Substitutions in a minibinder against translation initiation factor 2 subunit beta

The target was translation initiation factor 2 subunit beta from Candidatus Marsarchaeota.

Target sequence: MQNGEGKSLSDYSEYLRMLDEVYKDVPRVRSTGEWFAIPQLKIEYEGDKSILVNFKEICELFRREPSHIMKFLVRNLATAGYVTDDLKLVLQGHFNEDQIMNLLNRYVSFFVRCQNCGRPDTRLIKKAKVVYMVCEACGAEAPIKTTA

Starting binder: NSAYYRLYQAIKRYMRVVRAYKKGKVSKRAVRRAFRRIKRLVKEGYVSRRDAESMVMEAFIELNQ

Here is the predicted structure of the unmutated complex.
Amino acid sequence: MQNGEGKSLSDYSEYLRMLDEVYKDVPRVRSTGEWFAIPQLKIEYEGDKSILVNFKEICELFRREPSHIMKFLVRNLATAGYVTDDLKLVLQGHFNEDQIMNLLNRYVSFFVRCQNCGRPDTRLIKKAKVVYMVCEACGAEAPIKTTA
Amino acid sequence: NSAYYRLYQAIKRYMRVVRAYKKGKVSKRAVRRAFRRIKRLVKEGYVSRRDAESMVMEAFIELNQ
């Protein structure tokens, strides 16, 4: 079993073993949450409508209901919209990637990231008339405002 | 800078320090300091093992040009 770099495979394995040591003493995050990055948006235009083609990926990344995200977007864009059966978002009007991305980042800040630890591994629950964010990473529960 | 960026730089530094140690140019204490920096940054940034492995792969490729 030879390769052109003799020692490079053993060196790589040593670095993976270093990670094993790093993670022995680090408390395990309950979710396997990774650093959160909103993907590049795929926007198509049909007539006077904007269609966010990869909206499904956004919903899955945020772990939020499509209608919750859509309502925030249409409110802040002062328009109307709907979600298709294949989870595309149709918005009335022409909106560029920067406009929609800016609002998605704001949505994440208000409704997705834990205000205690900053991780996006959260869910929303309603208790009586108050909405709470529950963080699966640190366990914090905190009320949130229903509008941003 | 983000916790991702700082950790990636710390991983590259660790690899350079390990190479210097193997050449006899630095002590084992230098390797231990570089290791502790990685551990601190992982804890502070809540970086998953999977992301750290990706960083190791990227850094290894970059430094083995």
């Amino acid at each position: 079993m030879q390769n052109g770099e003799g020692k490079s495979l053993s060196d790589y394995s040593e670095y993976l073993r270093m990670l094993d040591e790093v993670y022995k003493d680090v408390p395990r995050v309950r979710s396997t949450g990774e650093w959160f990055a909103i993907p590049q948006l795929k926007i198509e235009y049909e007539g006077d409508k904007s269609i966010l083609v990869n909206f499904k990926e956004i919903c899955e990344l945020f772990r939020r209901e499509p209608s919750h995200i859509m309502k925030f977007l249409v409110r802040n864009l002062a328009t109307a919209g709907y979600v298709t059966d294949d989870l595309k978002l149709v918005l009335q009007g022409h909106f560029n990637e920067d406009q929609i991305m800016n609002l998605l980042n704001r949505y994440v800040s208000f409704f997705v990231r834990c205000q205690n630890c900053g991780r996006p591994d959260t869910r929303l629950i309603k208790k009586a008339k108050v909405v709470y964010m529950v963080c699966e990473a640190c366990g914090a529960e905190a009320p949130i405002k229903t509008t941003a | 800078n983000s916790a991702y960026y700082r950790l990636y730089q710390a991983i590259k530094r660790y690899m350079r320090v390990v190479r210097a140690y193997k050449k006899g140019k630095v002590s084992k204490r230098a390797v231990r300091r570089a290791f502790r920096r990685i551990k601190r940054l992982v804890k502070e940034g809540y970086v998953s093992r999977r992301d750290a492995e990706s960083m190791v792969m990227e850094a290894f490729i970059e430094l083995n040009q």

All structures and effects on binding here came from prediction and were not measured.

The M15->D/F35->L variant seemed, in the prediction, to bind less strongly than the starting design. M15 had rested against the target's Y15, and F35 against its M18, E21 and V22, but the variant could not be placed with confidence. Adding a charge and removing a ring probably both suited this largely hydrophobic surface poorly.

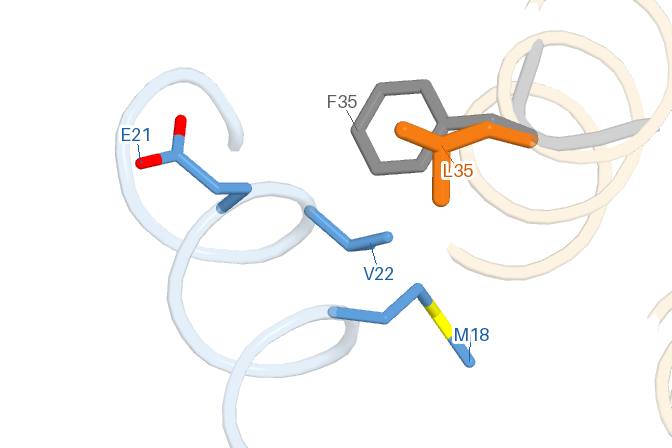
F35->L overlaid on the earlier pose near target M18, E21 and V22, with the old side chain gray, the new one orange and target residues blue. Each close-up shows one of several predicted models, with close polar atoms joined by dashes; the text follows the consensus of the predictions, so the two can differ.

R32->K/M57->K left predicted potency about the same. Position 32, in helix 2, made no lasting contact with either side chain. In helix 3, K57 lay against the target's Y12 as methionine had, presumably using its aliphatic stem.

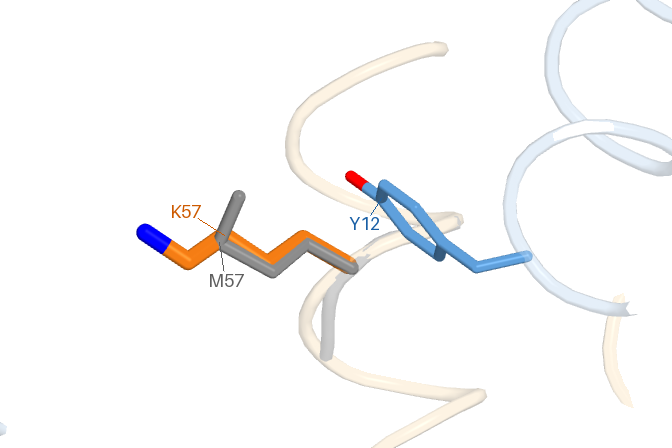
M57->K beside target Y12.

For S48->P, the forecast was little change in binding. This loop residue hydrogen-bonded to the target's Y23 through its backbone, and proline kept that bond. The binder's R49 gained a hydrogen bond to the backbone of target L16, to no evident benefit.

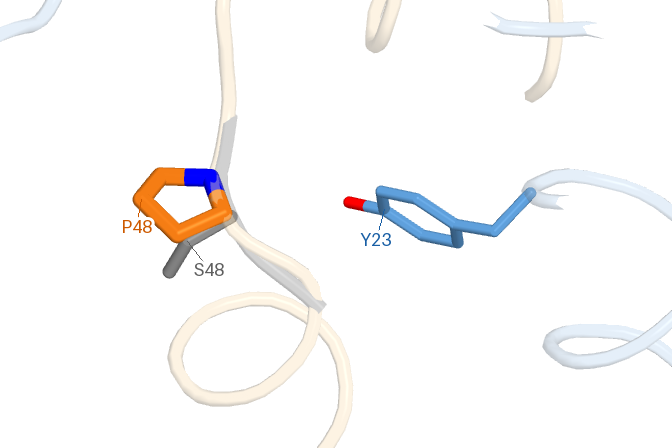
S48->P beside target Y23.

The computed effect of K22->E/V42->I on binding was roughly neutral. The pose shifted, and position 22 in helix 1 traded salt bridges with the target's D11 and E14 for hydrogen bonds to its S8, L9 and S10. I42 kept target V22 and Y23 but lost V26. Gains and losses may have cancelled.

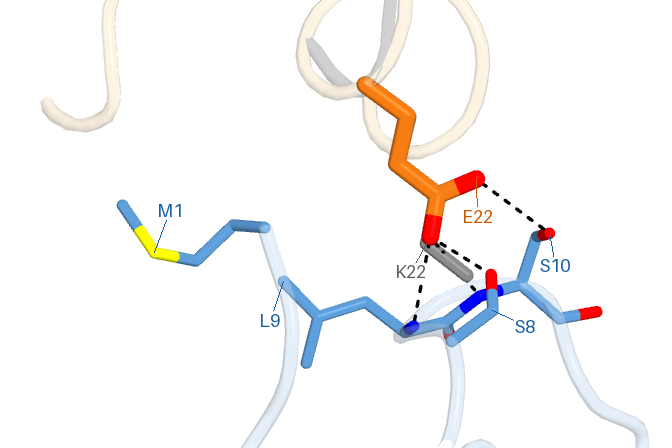
K22->E with target M1, S8, L9 and S10.

With Y14->I/K39->R in place, the binder was expected to bind worse, and it had no reliable pose. Y14 had covered the target's Y15 and M18, while K39 had touched its V22 and paired with its D25. Since arginine preserved the charge, the lost ring was the likelier cause, though it was not tested alone. The starting design remained the current lead.

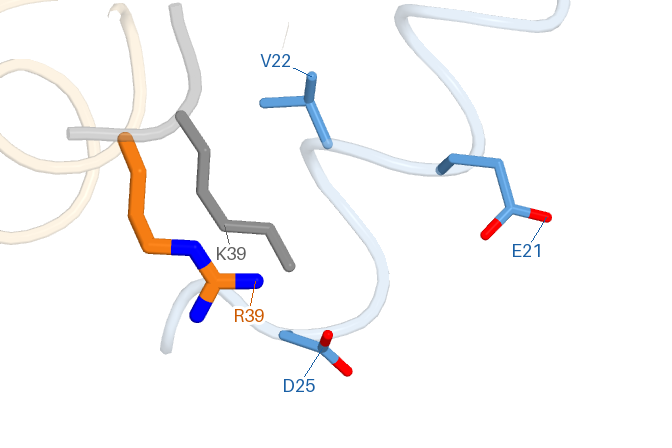
K39->R overlaid on the earlier pose near target E21, V22 and D25.

The E58->Q/E62->Q variant appeared in the model to bind far more strongly, and became the current lead. Neither helix 3 glutamate had held a steady contact. In a shifted pose, Q58 hydrogen-bonded to the target's N105 and R113, while Q62 lay against its S109 and Q115 and bonded to the R113 backbone. The binder's Y4 and Y5 also reached target W35. Unlike a carboxylate, an amide can donate hydrogen bonds to backbone carbonyls, which may have opened up this second patch.

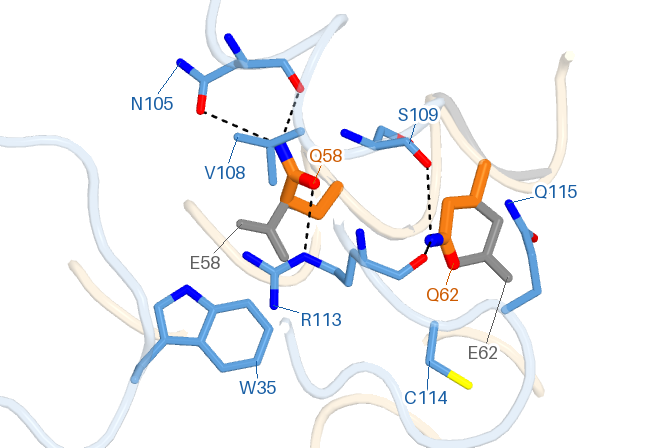
E58->Q/E62->Q among target W35, N105, S109, R113 and Q115.

Q62->N made the binder less potent in the prediction. Asparagine hydrogen-bonded to the target's Q115 but lost S109 and the R113 backbone, and the binder's Y5 slipped off target W35. The same amide, one methylene shorter, apparently lacked the reach.

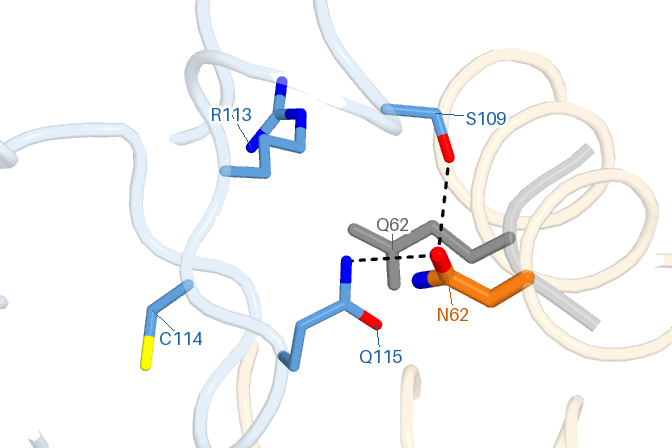
Q62->N near target S109, R113, C114 and Q115.

The forecast for Y4->V/K28->S was better binding, and both were carried forward. V4, early in helix 1, gave up a hydrogen bond to the target's T32 but stayed against its E34 and W35. The binder's Y5 gained a bond to the backbone of that E34, and Q58 met W35. The smaller residue may have let the helix settle closer, although position 28, which made no steady contact, could have contributed indirectly.

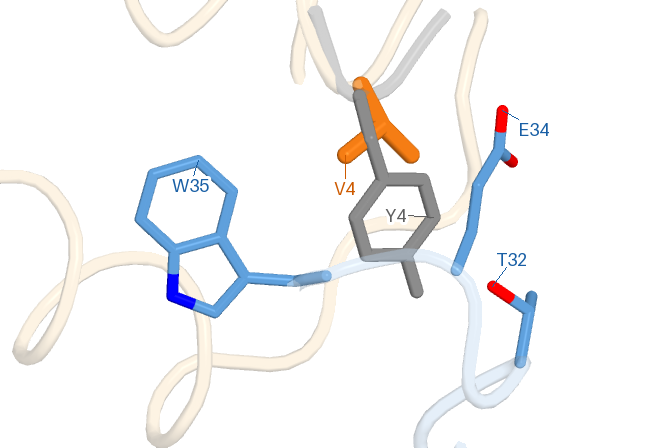
Y4->V beside target T32, E34 and W35.

The computed effect of K39->P/Y46->S was strongly unfavorable. P39 touched the target's V22 but could not keep the salt bridge to its D25, and loop position 46 only grazed the target before and after. The pose moved, costing V4 and Y5 contacts at target E34 and W35. Proline probably distorted helix 2.

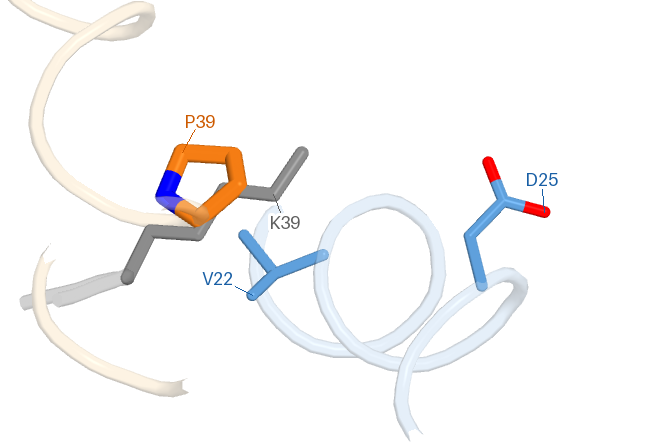
K39->P near target V22 and D25.

With V47->A/S48->L, the binder was expected to bind much worse. Both loop residues kept their backbone bonds to the target's Y23, and position 48 moved from target V29 to R30. The pose shifted, and V4 lost target E34 and W35. Since position 48 had earlier tolerated proline, losing valine's support or adding leucine's bulk seemed likelier causes than losing serine.

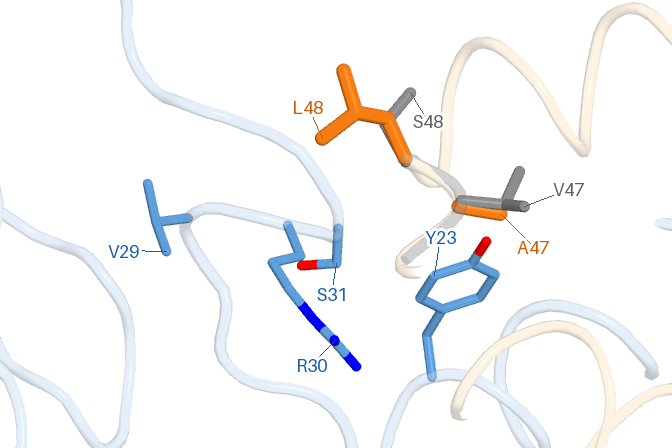
V47->A/S48->L near target Y23, V29, R30 and S31.

The D51->K/Q65->M variant seemed, as modelled, to bind far less strongly. D51 in helix 3 had hydrogen-bonded to the target's S31 and touched its W35, and the terminal Q65 had rested on its F110. Neither replacement held a contact, and helix 1 again lost its hold on target E34. A long cation was presumably a poor substitute for a short hydrogen-bond acceptor.

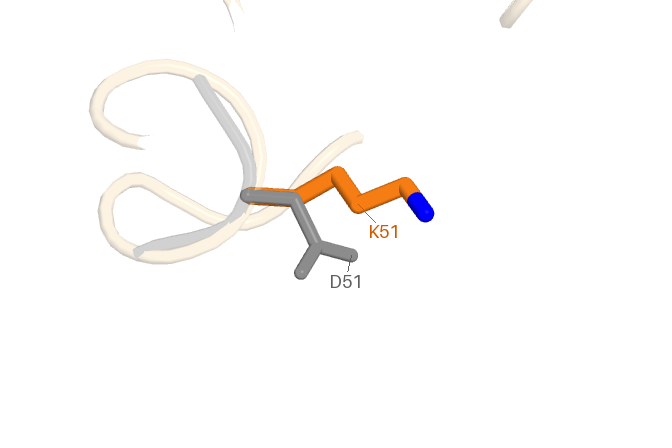
D51->K, with no target residue close enough to draw.

E53->R raised predicted potency and gave the new current lead. Both side chains lay against the target's L19, and the binder's R49 actually lost that contact, so packing did not explain the gain. Charge plausibly did, with the target's acidic D20 close by.

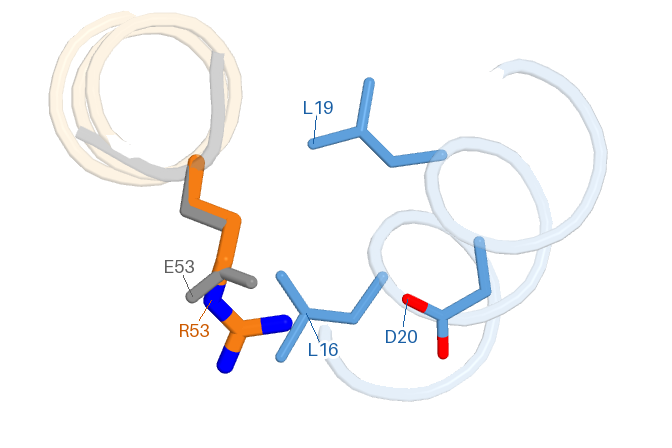
E53->R near target L16, L19 and D20.

For R53->H/M57->F, the forecast was much worse binding. H53 moved from the target's L19 to its L16, and F57 kept target Y12 but lost N105. In the shifted pose, Y5 let go of target E34, W35 and F36. The weaker charge at 53, the rigid ring at 57, or both may have been responsible.

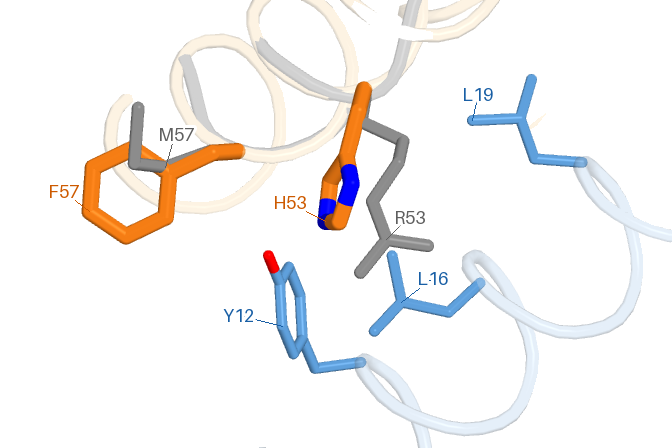
R53->H/M57->F near target Y12, L16 and L19.

Q58->R/F60->L had a strongly unfavorable computed effect, leaving no trustworthy pose. Q58 had bonded to the target's N105 and R113, and F60 had lain against its S8, Y12 and Y15. Arginine would have brought like charge beside target R113, while leucine offered less surface to the tyrosines.

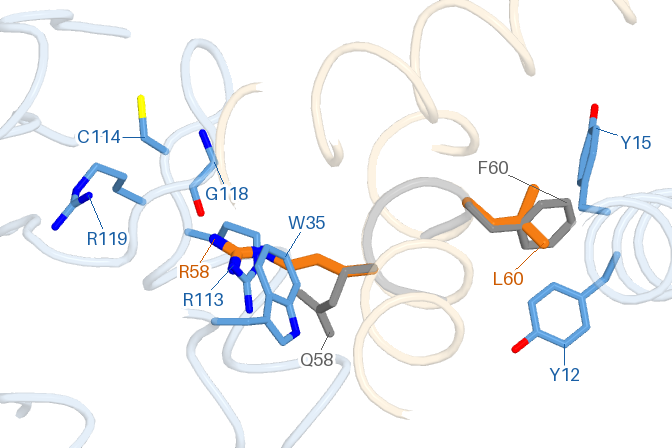
Q58->R/F60->L overlaid on the earlier pose near target Y12, Y15, W35 and R113.

With V56->M/Q58->K, the binder was expected to bind much worse, and its placement was again uncertain. V56 had nestled among the target's Y12, L16 and L19, where methionine may have been too long. Lysine, like arginine, put a cation where glutamine had bonded to target R113, though neither was tested alone.

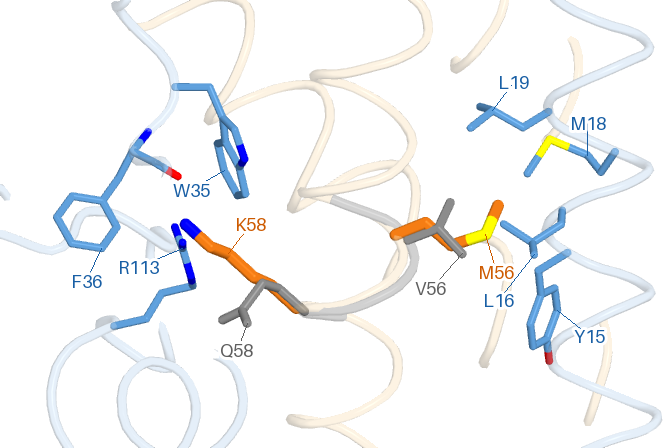
V56->M/Q58->K overlaid on the earlier pose near target L16, L19, W35 and R113.

The K43->A variant appeared in the prediction to bind far less strongly. This helix 2 position lost its contact with the target's V26, and farther away the binder's Y5, Y8 and S54 lost contacts with target F36, R113 and W35, respectively. The small local change did not readily explain so large a drop.

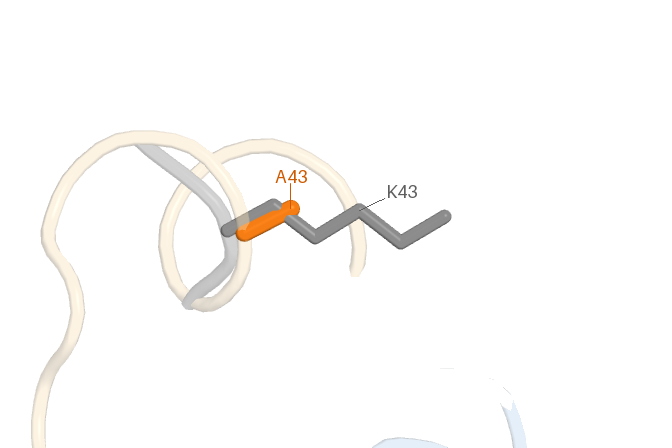
K43->A, with no target residue close enough to draw.

V18->I/Y46->S made the binder more potent in the model, and both were kept. I18 in helix 1 met the target's Y15 as valine had, perhaps filling the space better, while S46 only brushed target V29, R30 and T32. Q62 gained contact with target S109. K43 lost target V26, suggesting that this contact was dispensable. The result also pointed to proline as the trouble in K39->P/Y46->S.

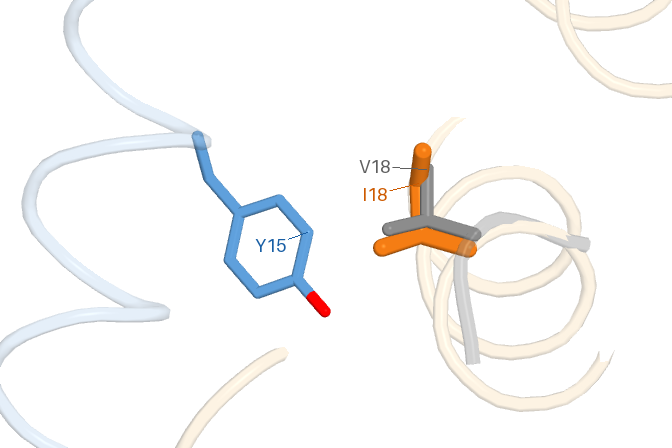
V18->I beside target Y15.

This variant was the best overall, predicted with a confident interface to bind far better than the start. It carried Y4->V/V18->I/K28->S/Y46->S/E53->R/E58->Q/E62->Q.

Final binder: NSAVYRLYQAIKRYMRVIRAYKKGKVSSRAVRRAFRRIKRLVKEGSVSRRDARSMVMQAFIQLNQ

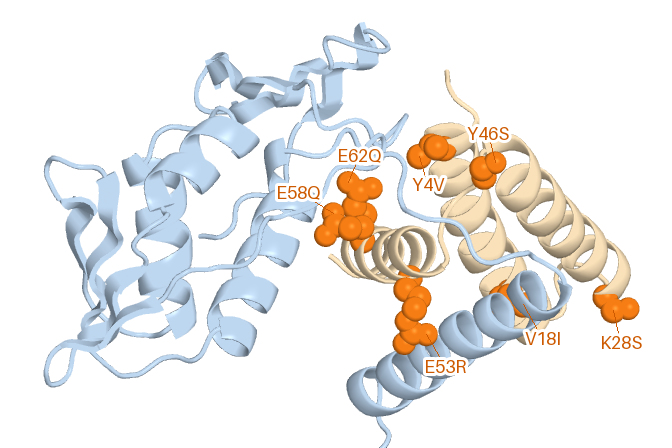
The final complex, with the target pale blue, the binder pale orange and side chains that differ from the start as orange spheres.

Taken together, the predictions favored a binder that held two patches. On the target's helix from Y12 to Y23, they favored aromatic residues at binder positions 14, 35 and 60, methionine at 15 and branched aliphatics at 18, 42 and 56. K22 paired with target D11 and E14, and R49 and R53 with target D20, while the backbone of 47 and 48 held target Y23. On the patch around target W35 and N105 to Q115, they favored neutral glutamines at 58 and 62, supported by V4, Y5, D51 and Q65.

The predictions argued against shortening Q62 or trimming K43 to alanine. Less certainly, because these came in pairs, they disfavored charge at 58, lysine at 51, proline within helix 2, remodelling 47 and 48 together, and removing the interface aromatics. Lost contacts at the target's E34 and W35 were the recurring sign of weaker predicted binding.